# Nanobody design against an Alteromonadaceae antibiotic biosynthesis monooxygenase

The nanobody covers a helical surface of this antibiotic biosynthesis monooxygenase, bearing arginines and glutamates, together with a largely hydrophobic loop and strand. All structures and outcomes described here come from computation, not from experiment.

Target sequence: MVTEMARLVVSPENKIRFEKAVSLAVEHFKQAEGCHSFALDAVIENEGEYVLLVRWDSVEAHMETFRQSEGFAAWRSLVSEFFIAPPAVVHTRTVIDGF

Starting nanobody: DVQLVESGGGLVQAGGSLRLSCAASGFTFSNGDSYWGRQAPGKGREWVSGISGSGRSTAYASSVKGRFTISRDNAKNTLYLQMNNLKPEDTALYYCAKDDQRTIGGIIYLEKLYWGQGTQVTVSS

Modelled complex:
Amino acid sequence: MVTEMARLVVSPENKIRFEKAVSLAVEHFKQAEGCHSFALDAVIENEGEYVLLVRWDSVEAHMETFRQSEGFAAWRSLVSEFFIAPPAVVHTRTVIDGF
Amino acid sequence: DVQLVESGGGLVQAGGSLRLSCAASGFTFSNGDSYWGRQAPGKGREWVSGISGSGRSTAYASSVKGRFTISRDNAKNTLYLQMNNLKPEDTALYYCAKDDQRTIGGIIYLEKLYWGQGTQVTVSS
Repeated sequence: MVTEMARLVVSPENKIRFEKAVSLAVEHFKQAEGCHSFALDAVIENEGEYVLLVRWDSVEAHMETFRQSEGFAAWRSLVSEFFIAPPAVVHTRTVIDGF
Repeated sequence: DVQLVESGGGLVQAGGSLRLSCAASGFTFSNGDSYWGRQAPGKGREWVSGISGSGRSTAYASSVKGRFTISRDNAKNTLYLQMNNLKPEDTALYYCAKDDQRTIGGIIYLEKLYWGQGTQVTVSS
């Protein structure tokens, strides 16, 4: 179980349209093989900056399987026009589950 | 300079076959994911098929599954789409696309898609 942590940056004037587009993509992630959760956090300190948090079975479930799916094509068609910088991605695993 | 050049399109009768090629320069197909898409007259772009950079994952739109096969020849840096049992509804401009993934300091940057100009496929009834 790993977390995709993706920094997404859009123009502040497009926030509402972007968030609506992301909400339309949720079902595609829910149906994705090996996907367990999906959340979009807005960065409080920087308007137009977001952190996407998606839990996957593995890095491969995200970077191999999902990226070669109809769901990913749908995600890209819904949101890619909004990005003003390339999404920046790391994958994490929990090493301390404190509470 | 990144370039994608499609070839192999043409006019074919329904039930026939064509093999499309996409030659790449300025990057290698194994360094990221690659796709075939199509655009029929008066319609938006449709995702057709994809292959991962490793080659381990392939996928197809339901409308072409079982008829089309995506493949890649790394030695020739060329992406292929074998199209069998073609139907009039397969008539479209077919284009290949490549995303670019760059890892800098352990962070994976997902760049925008690069597109070819396309090759026309026309399937007569």

Numbering is sequential along each chain, not by an antibody scheme, and substitutions are always in the binder. At the start, CDR1 and CDR2 meet target E64, R67 and Q68, while CDR3 reaches target R67 and R76 and runs alongside target P86 to V89.

## Variant 1

Y35→H, S57→N, D99→Q and E111→F together are strongly disfavored by the calculation. No reliable pose emerges. In the starting design, binder D99 forms salt bridges with target R67 and R76, which neutral glutamine cannot do, so the lost charge may contribute.

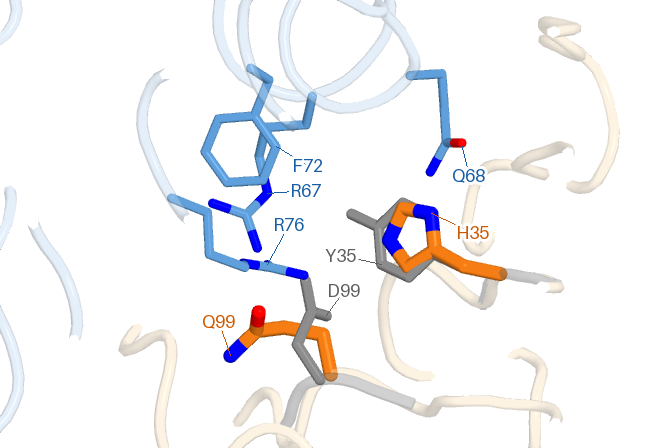
Y35→H and D99→Q are overlaid on the earlier pose, with old side chains gray, new ones orange and target R67, Q68, F72 and R76 blue. Here and below, any dashes link polar atoms that lie close in one sampled model; the text counts only contacts that most of the models share.

## Variant 2

With I51→T, T103→R, I107→W and L110→D, the modelled interface improves, giving a new running best. Binder I107 touched only target A88, whereas the broad tryptophan also covers M5, V89 and V90. Binder D110 keeps the backbone hydrogen bond to target P87 and trades packing against V89 for salt bridges with R67 and R76. Either change could explain the gain. Binder T51 retains a backbone hydrogen bond to target Q68, and binder R103 makes no lasting contact.

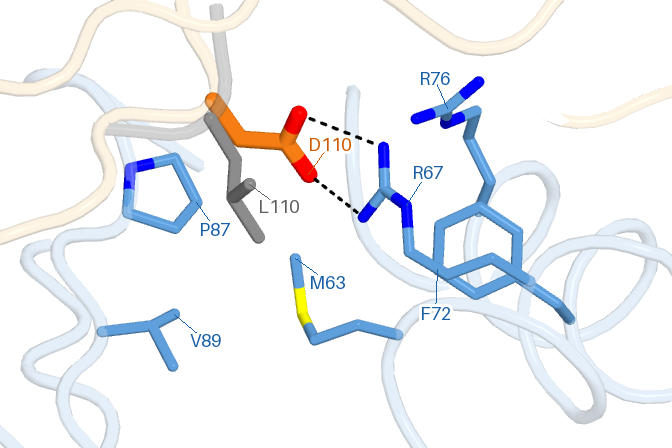
L110→D is shown with target R67, R76, P87 and V89.

## Variant 3

Predicted affinity is higher with S57→R and E111→Y, and both are carried forward. Binder R57 gives up serine's hydrogen bond to target E64, but its longer chain lies against T65 as well as E64 and Q68. Binder Y111 rests on target P86 as the glutamate did, and an aromatic ring may suit proline better. The gain comes despite binder R56 losing its salt bridge with target E60.

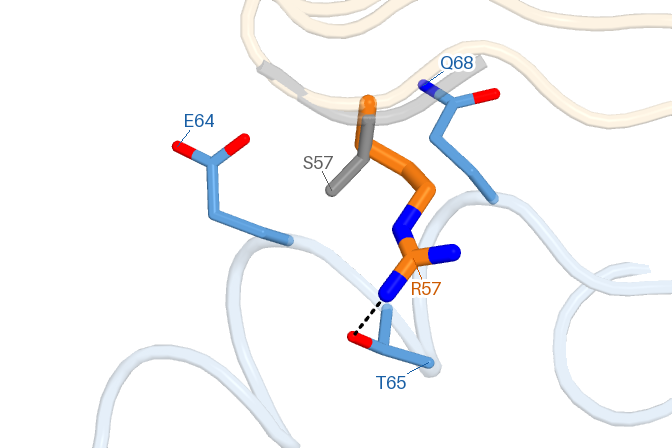
S57→R is shown beside target E64, T65 and Q68.

## Variant 4

S34→P, I108→V, Y109→A and Y111→F make a design far inferior by the score. Its placement on the target is uncertain. Binder I108 had rested on target M63, and binder Y109 on target P86 and A88. Smaller side chains may weaken that packing, or proline may distort CDR1.

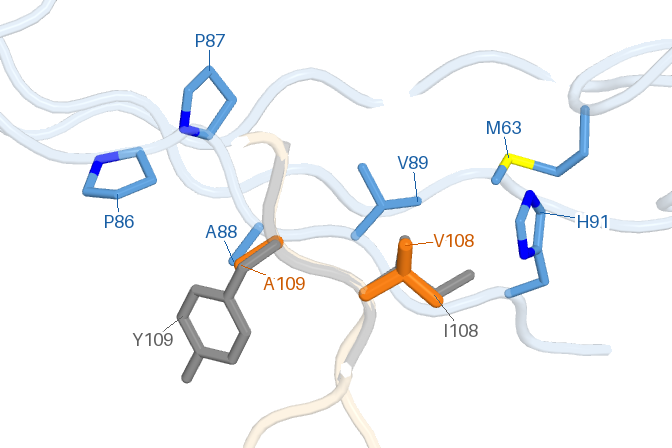
I108→V and Y109→A appear with target M63, P86, A88 and V89.

## Variant 5

The modelled interface deteriorates sharply with S34→T, Y35→E, Q101→D and W107→V. Binder D101 gains a salt bridge with target R67, but binder D33 loses its own, and E35 lacks the tyrosine's contacts. The small V107 no longer reaches target M5 or V89, and binder S52 and S54 release target E64. These losses apparently outweigh the new charge pair.

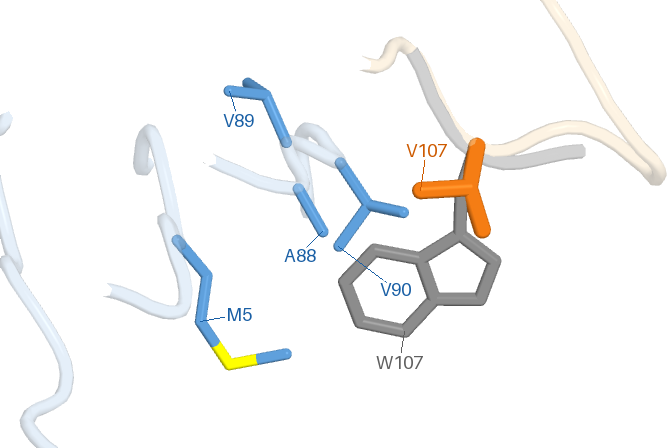
W107→V is drawn against target M5, A88, V89 and V90.

## Variant 6

Pairing D33→S with W107→I gives much lower predicted affinity. Binder S33 hydrogen-bonds to the backbone of target R67 and Q68 instead of forming a salt bridge with R67. Binder I107 keeps only target A88 from the patch that tryptophan covered. Both the lost charge and the reduced coverage plausibly matter.

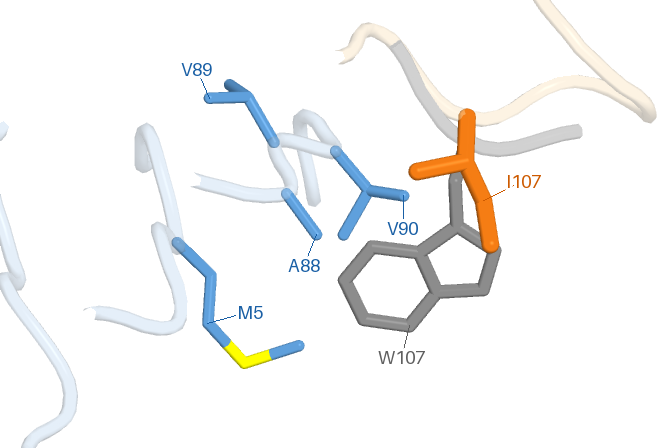
W107→I is drawn against target M5, A88, V89 and V90.

## Variant 7

The combination of R56→Q, R57→V, D110→K and L113→F is predicted to be very harmful. Binder K110 keeps the backbone bond to target P87 but puts a positive charge beside R67, so repulsion probably replaces attraction. Binder V57 also loses contact with target T65, while binder F113 lies against target R76 as leucine did.

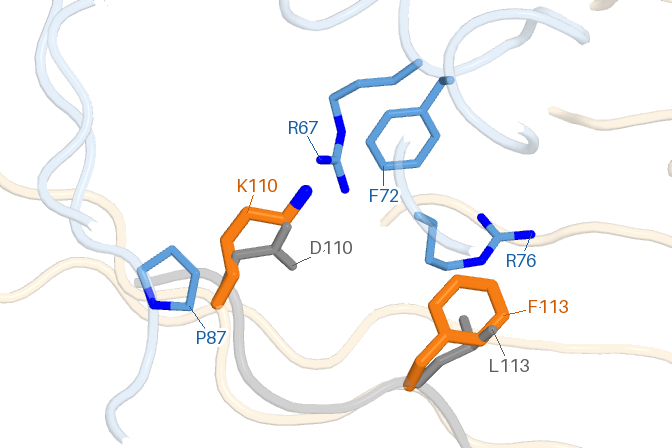
D110→K and L113→F appear with target R67, F72, R76 and P87.

## Variant 8

D33→S with I108→Y is disfavored by the calculation. Binder Y108 preserves isoleucine's packing against target M63 and its backbone bond to V89, so the larger ring finds no new partner. Binder S33 touches target Q68 but lacks the salt bridge to R67. That loss is a likely cause, though it is not isolated.

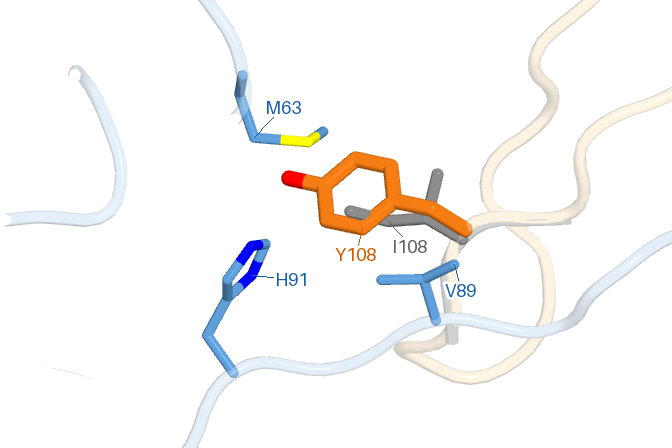
I108→Y is shown near target M63, V89 and H91.

## Variant 9

T51→I, W107→I, D110→I and Y111→E leave predicted affinity lower than that of the running best. Binder I107 loses target M5 and V89, and binder I110 cannot form a salt bridge with target R67. Binder positions 51 and 111 keep their contacts. The result fits a preference for a large ring at 107 and an acid at 110.

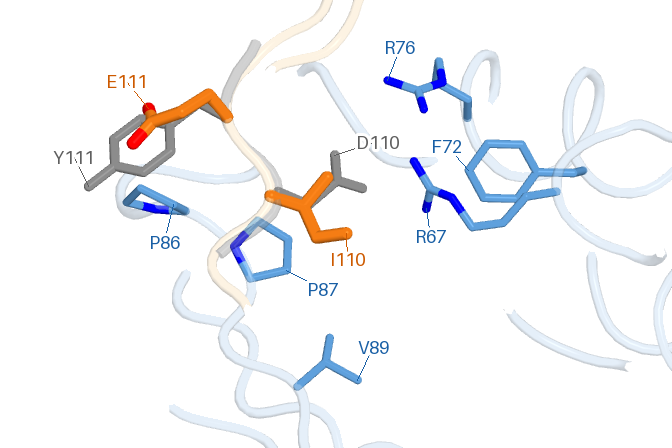
D110→I and Y111→E appear with target R67, R76, P86 and P87.

## Variant 10

With D33→R and Y109→W, the modelled interface deteriorates greatly. Binder R33 reaches the backbone of target M63 with a hydrogen bond, but brings a like charge close to R67, the aspartate's former partner. Several binder contacts with target Q68 also disappear. Since binder W109 still lies on target P86 and A88, the charge reversal is the likelier cause.

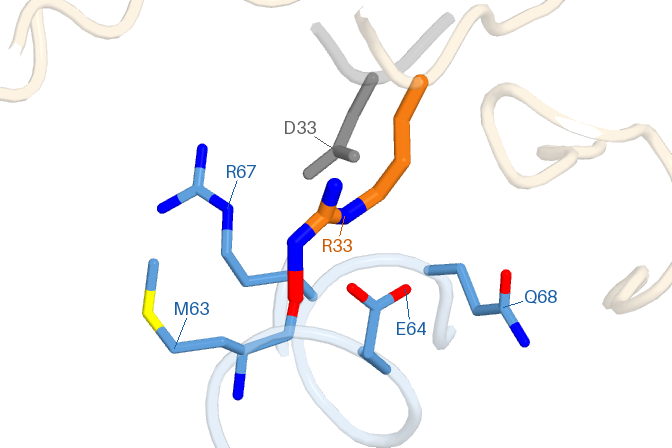
D33→R is shown among target M63, E64, R67 and Q68.

## Variant 11

S52→Y and S54→Y are heavily disfavored by the calculation, which finds no dependable binding arrangement. Both binder serines had hydrogen-bonded to target E64. Tyrosine also has a hydroxyl, but holds it much farther from the backbone, on a ring that may not fit here.

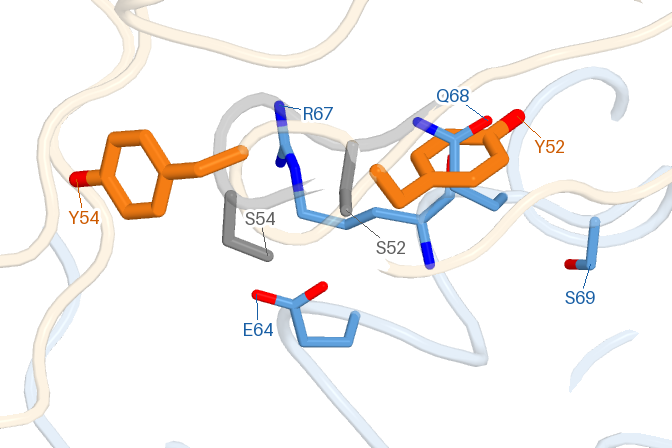
S52→Y and S54→Y are overlaid on the earlier pose near target E64, R67, Q68 and S69.

## Variant 12

Predicted affinity is far lower after Y35→E, G50→N, S54→K and Q101→L. Binder E35 loses tyrosine's hydrogen bond to the backbone of target R67, and binder K54 makes no stable contact with target E64 despite their opposite charges. The salt bridge from binder D33 also goes. Packing of binder N50 and L101 against target Q68 and R67, respectively, seems too little to compensate.

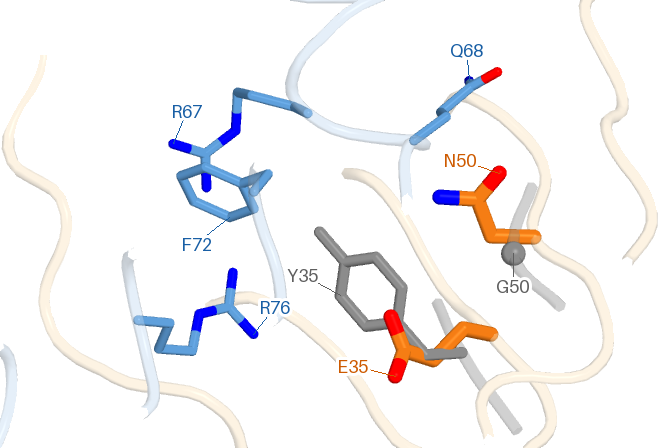
Y35→E and G50→N appear with target R67, Q68, F72 and R76.

## Variant 13

Together, D99→N, G106→A, Y109→W and L113→P are predicted to be severely harmful. Without a trustworthy pose, only the old contacts offer clues. Asparagine removes the charge that paired with target R67 and R76, while proline replaces a leucine that lay against target R76 and may reshape CDR3.

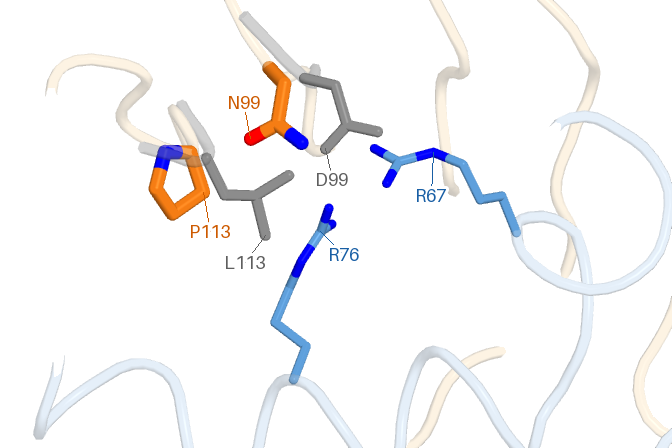
D99→N and L113→P are overlaid on the earlier pose beside target R67 and R76.

## Variant 14

F29→S, G32→Y, Q101→I and Y109→W yield a design that is superior by the score and becomes the running best. Like their predecessors, binder I101 touches target R67 and binder W109 covers target P86 and A88, while binder S29 and Y32 make no lasting contact. Binder I108 gains packing against target V89. A closer hydrophobic fit is plausible, but the contacts change too little to identify the cause.

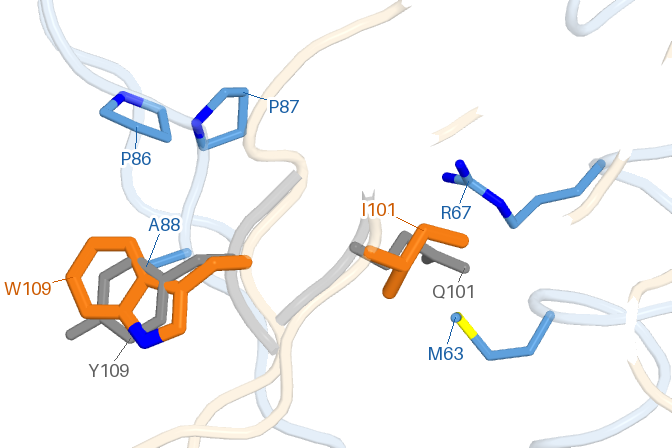
Y109→W and Q101→I appear with target M63, R67, P86 and A88.

## Variant 15

The calculation strongly disfavors S52→N, D99→L, I101→Q and W109→A, and the binder cannot be placed with confidence. Leucine cannot reproduce the salt bridges to target R67 and R76, and alanine removes the ring over target P86 and A88. Either loss could contribute.

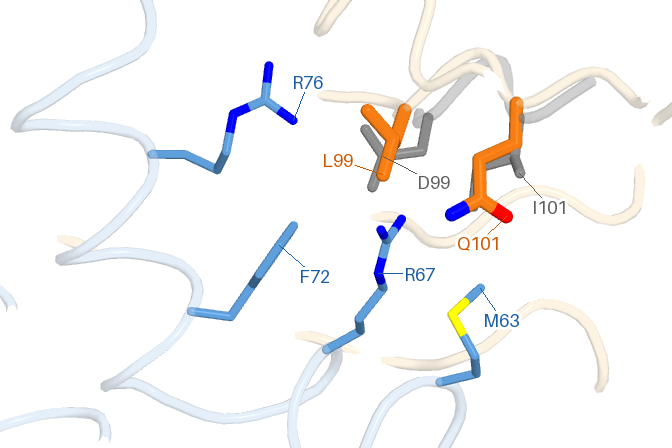
D99→L and I101→Q are drawn with target M63, R67, F72 and R76.

## Variant 16

D33→Y, S34→D, S54→Y and R103→K lower predicted affinity considerably. The new contacts are unknown because the pose is unreliable. Bulky tyrosines replace the small polar partners of target R67 and E64, which may disrupt both interactions.

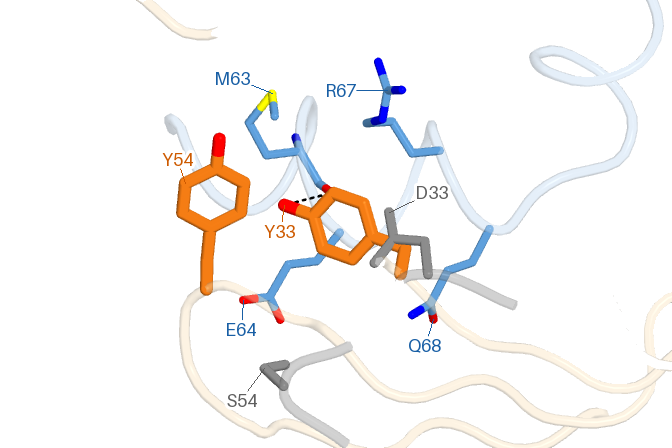
D33→Y and S54→Y appear with target M63, E64, R67 and Q68.

## Variant 17

The design carrying D33→E, R57→L, D99→V and W109→M is far inferior by the score and has no convincing pose. Binder position 33 stays acidic, but valine at 99 cannot pair with target R67 and R76. Every variant replacing binder D99 lacks a reliable pose, although each carries other substitutions too.

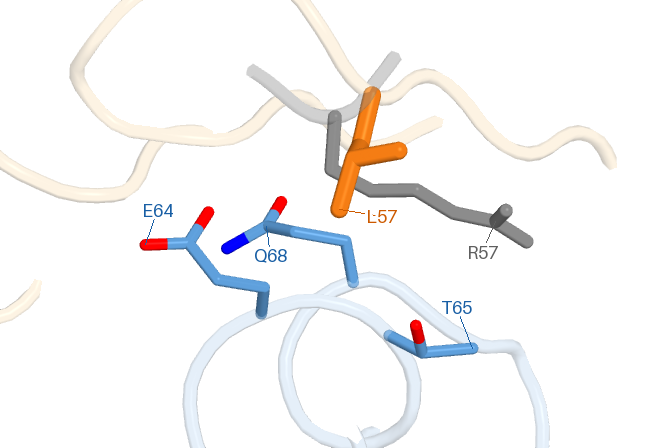
R57→L is shown beside target E64, T65 and Q68.

## The best design

Variant 14 is the overall best, far superior to the start by the score, and its interface is predicted with confidence. It combines the substitutions of variants 2, 3 and 14.

Final sequence: DVQLVESGGGLVQAGGSLRLSCAASGFTSSNYDSYWGRQAPGKGREWVSGTSGSGRRTAYASSVKGRFTISRDNAKNTLYLQMNNLKPEDTALYYCAKDDIRRIGGWIWDYKLYWGQGTQVTVSS

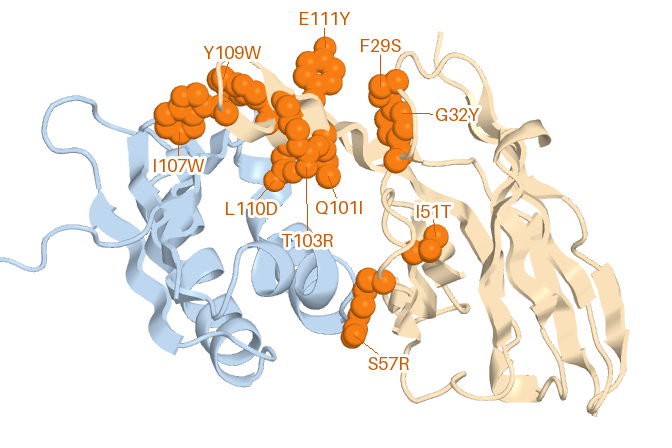
The final complex shows the target in pale blue and the binder in pale orange, with side chains that differ from the start as orange spheres.

## What this target wants from a binder

The predictions favor aspartates at binder positions 33, 99 and 110 around target R67, with D99 also reaching target R76. They favor keeping small hydrogen-bonding side chains at binder 52 and 54 for target E64, and tyrosine at binder 35 for the backbone of target R67. Binder R57 and framework W47 add packing around target Q68.

Along the target's hydrophobic loop and strand, the favored designs carry large rings: tryptophan at binder 107 over target M5 and A88 to V90, and aromatics at binder 109 and 111 against target P86. Backbone hydrogen bonds from binder 108 and 110 align CDR3 with this stretch.

Because substitutions always come in groups, these preferences remain inferences. The predictions argue against positive charge at binder 33 or 110, removing the acid at 33, 99 or 110, bulky residues at 52 and 54, and smaller side chains at 107 or 109.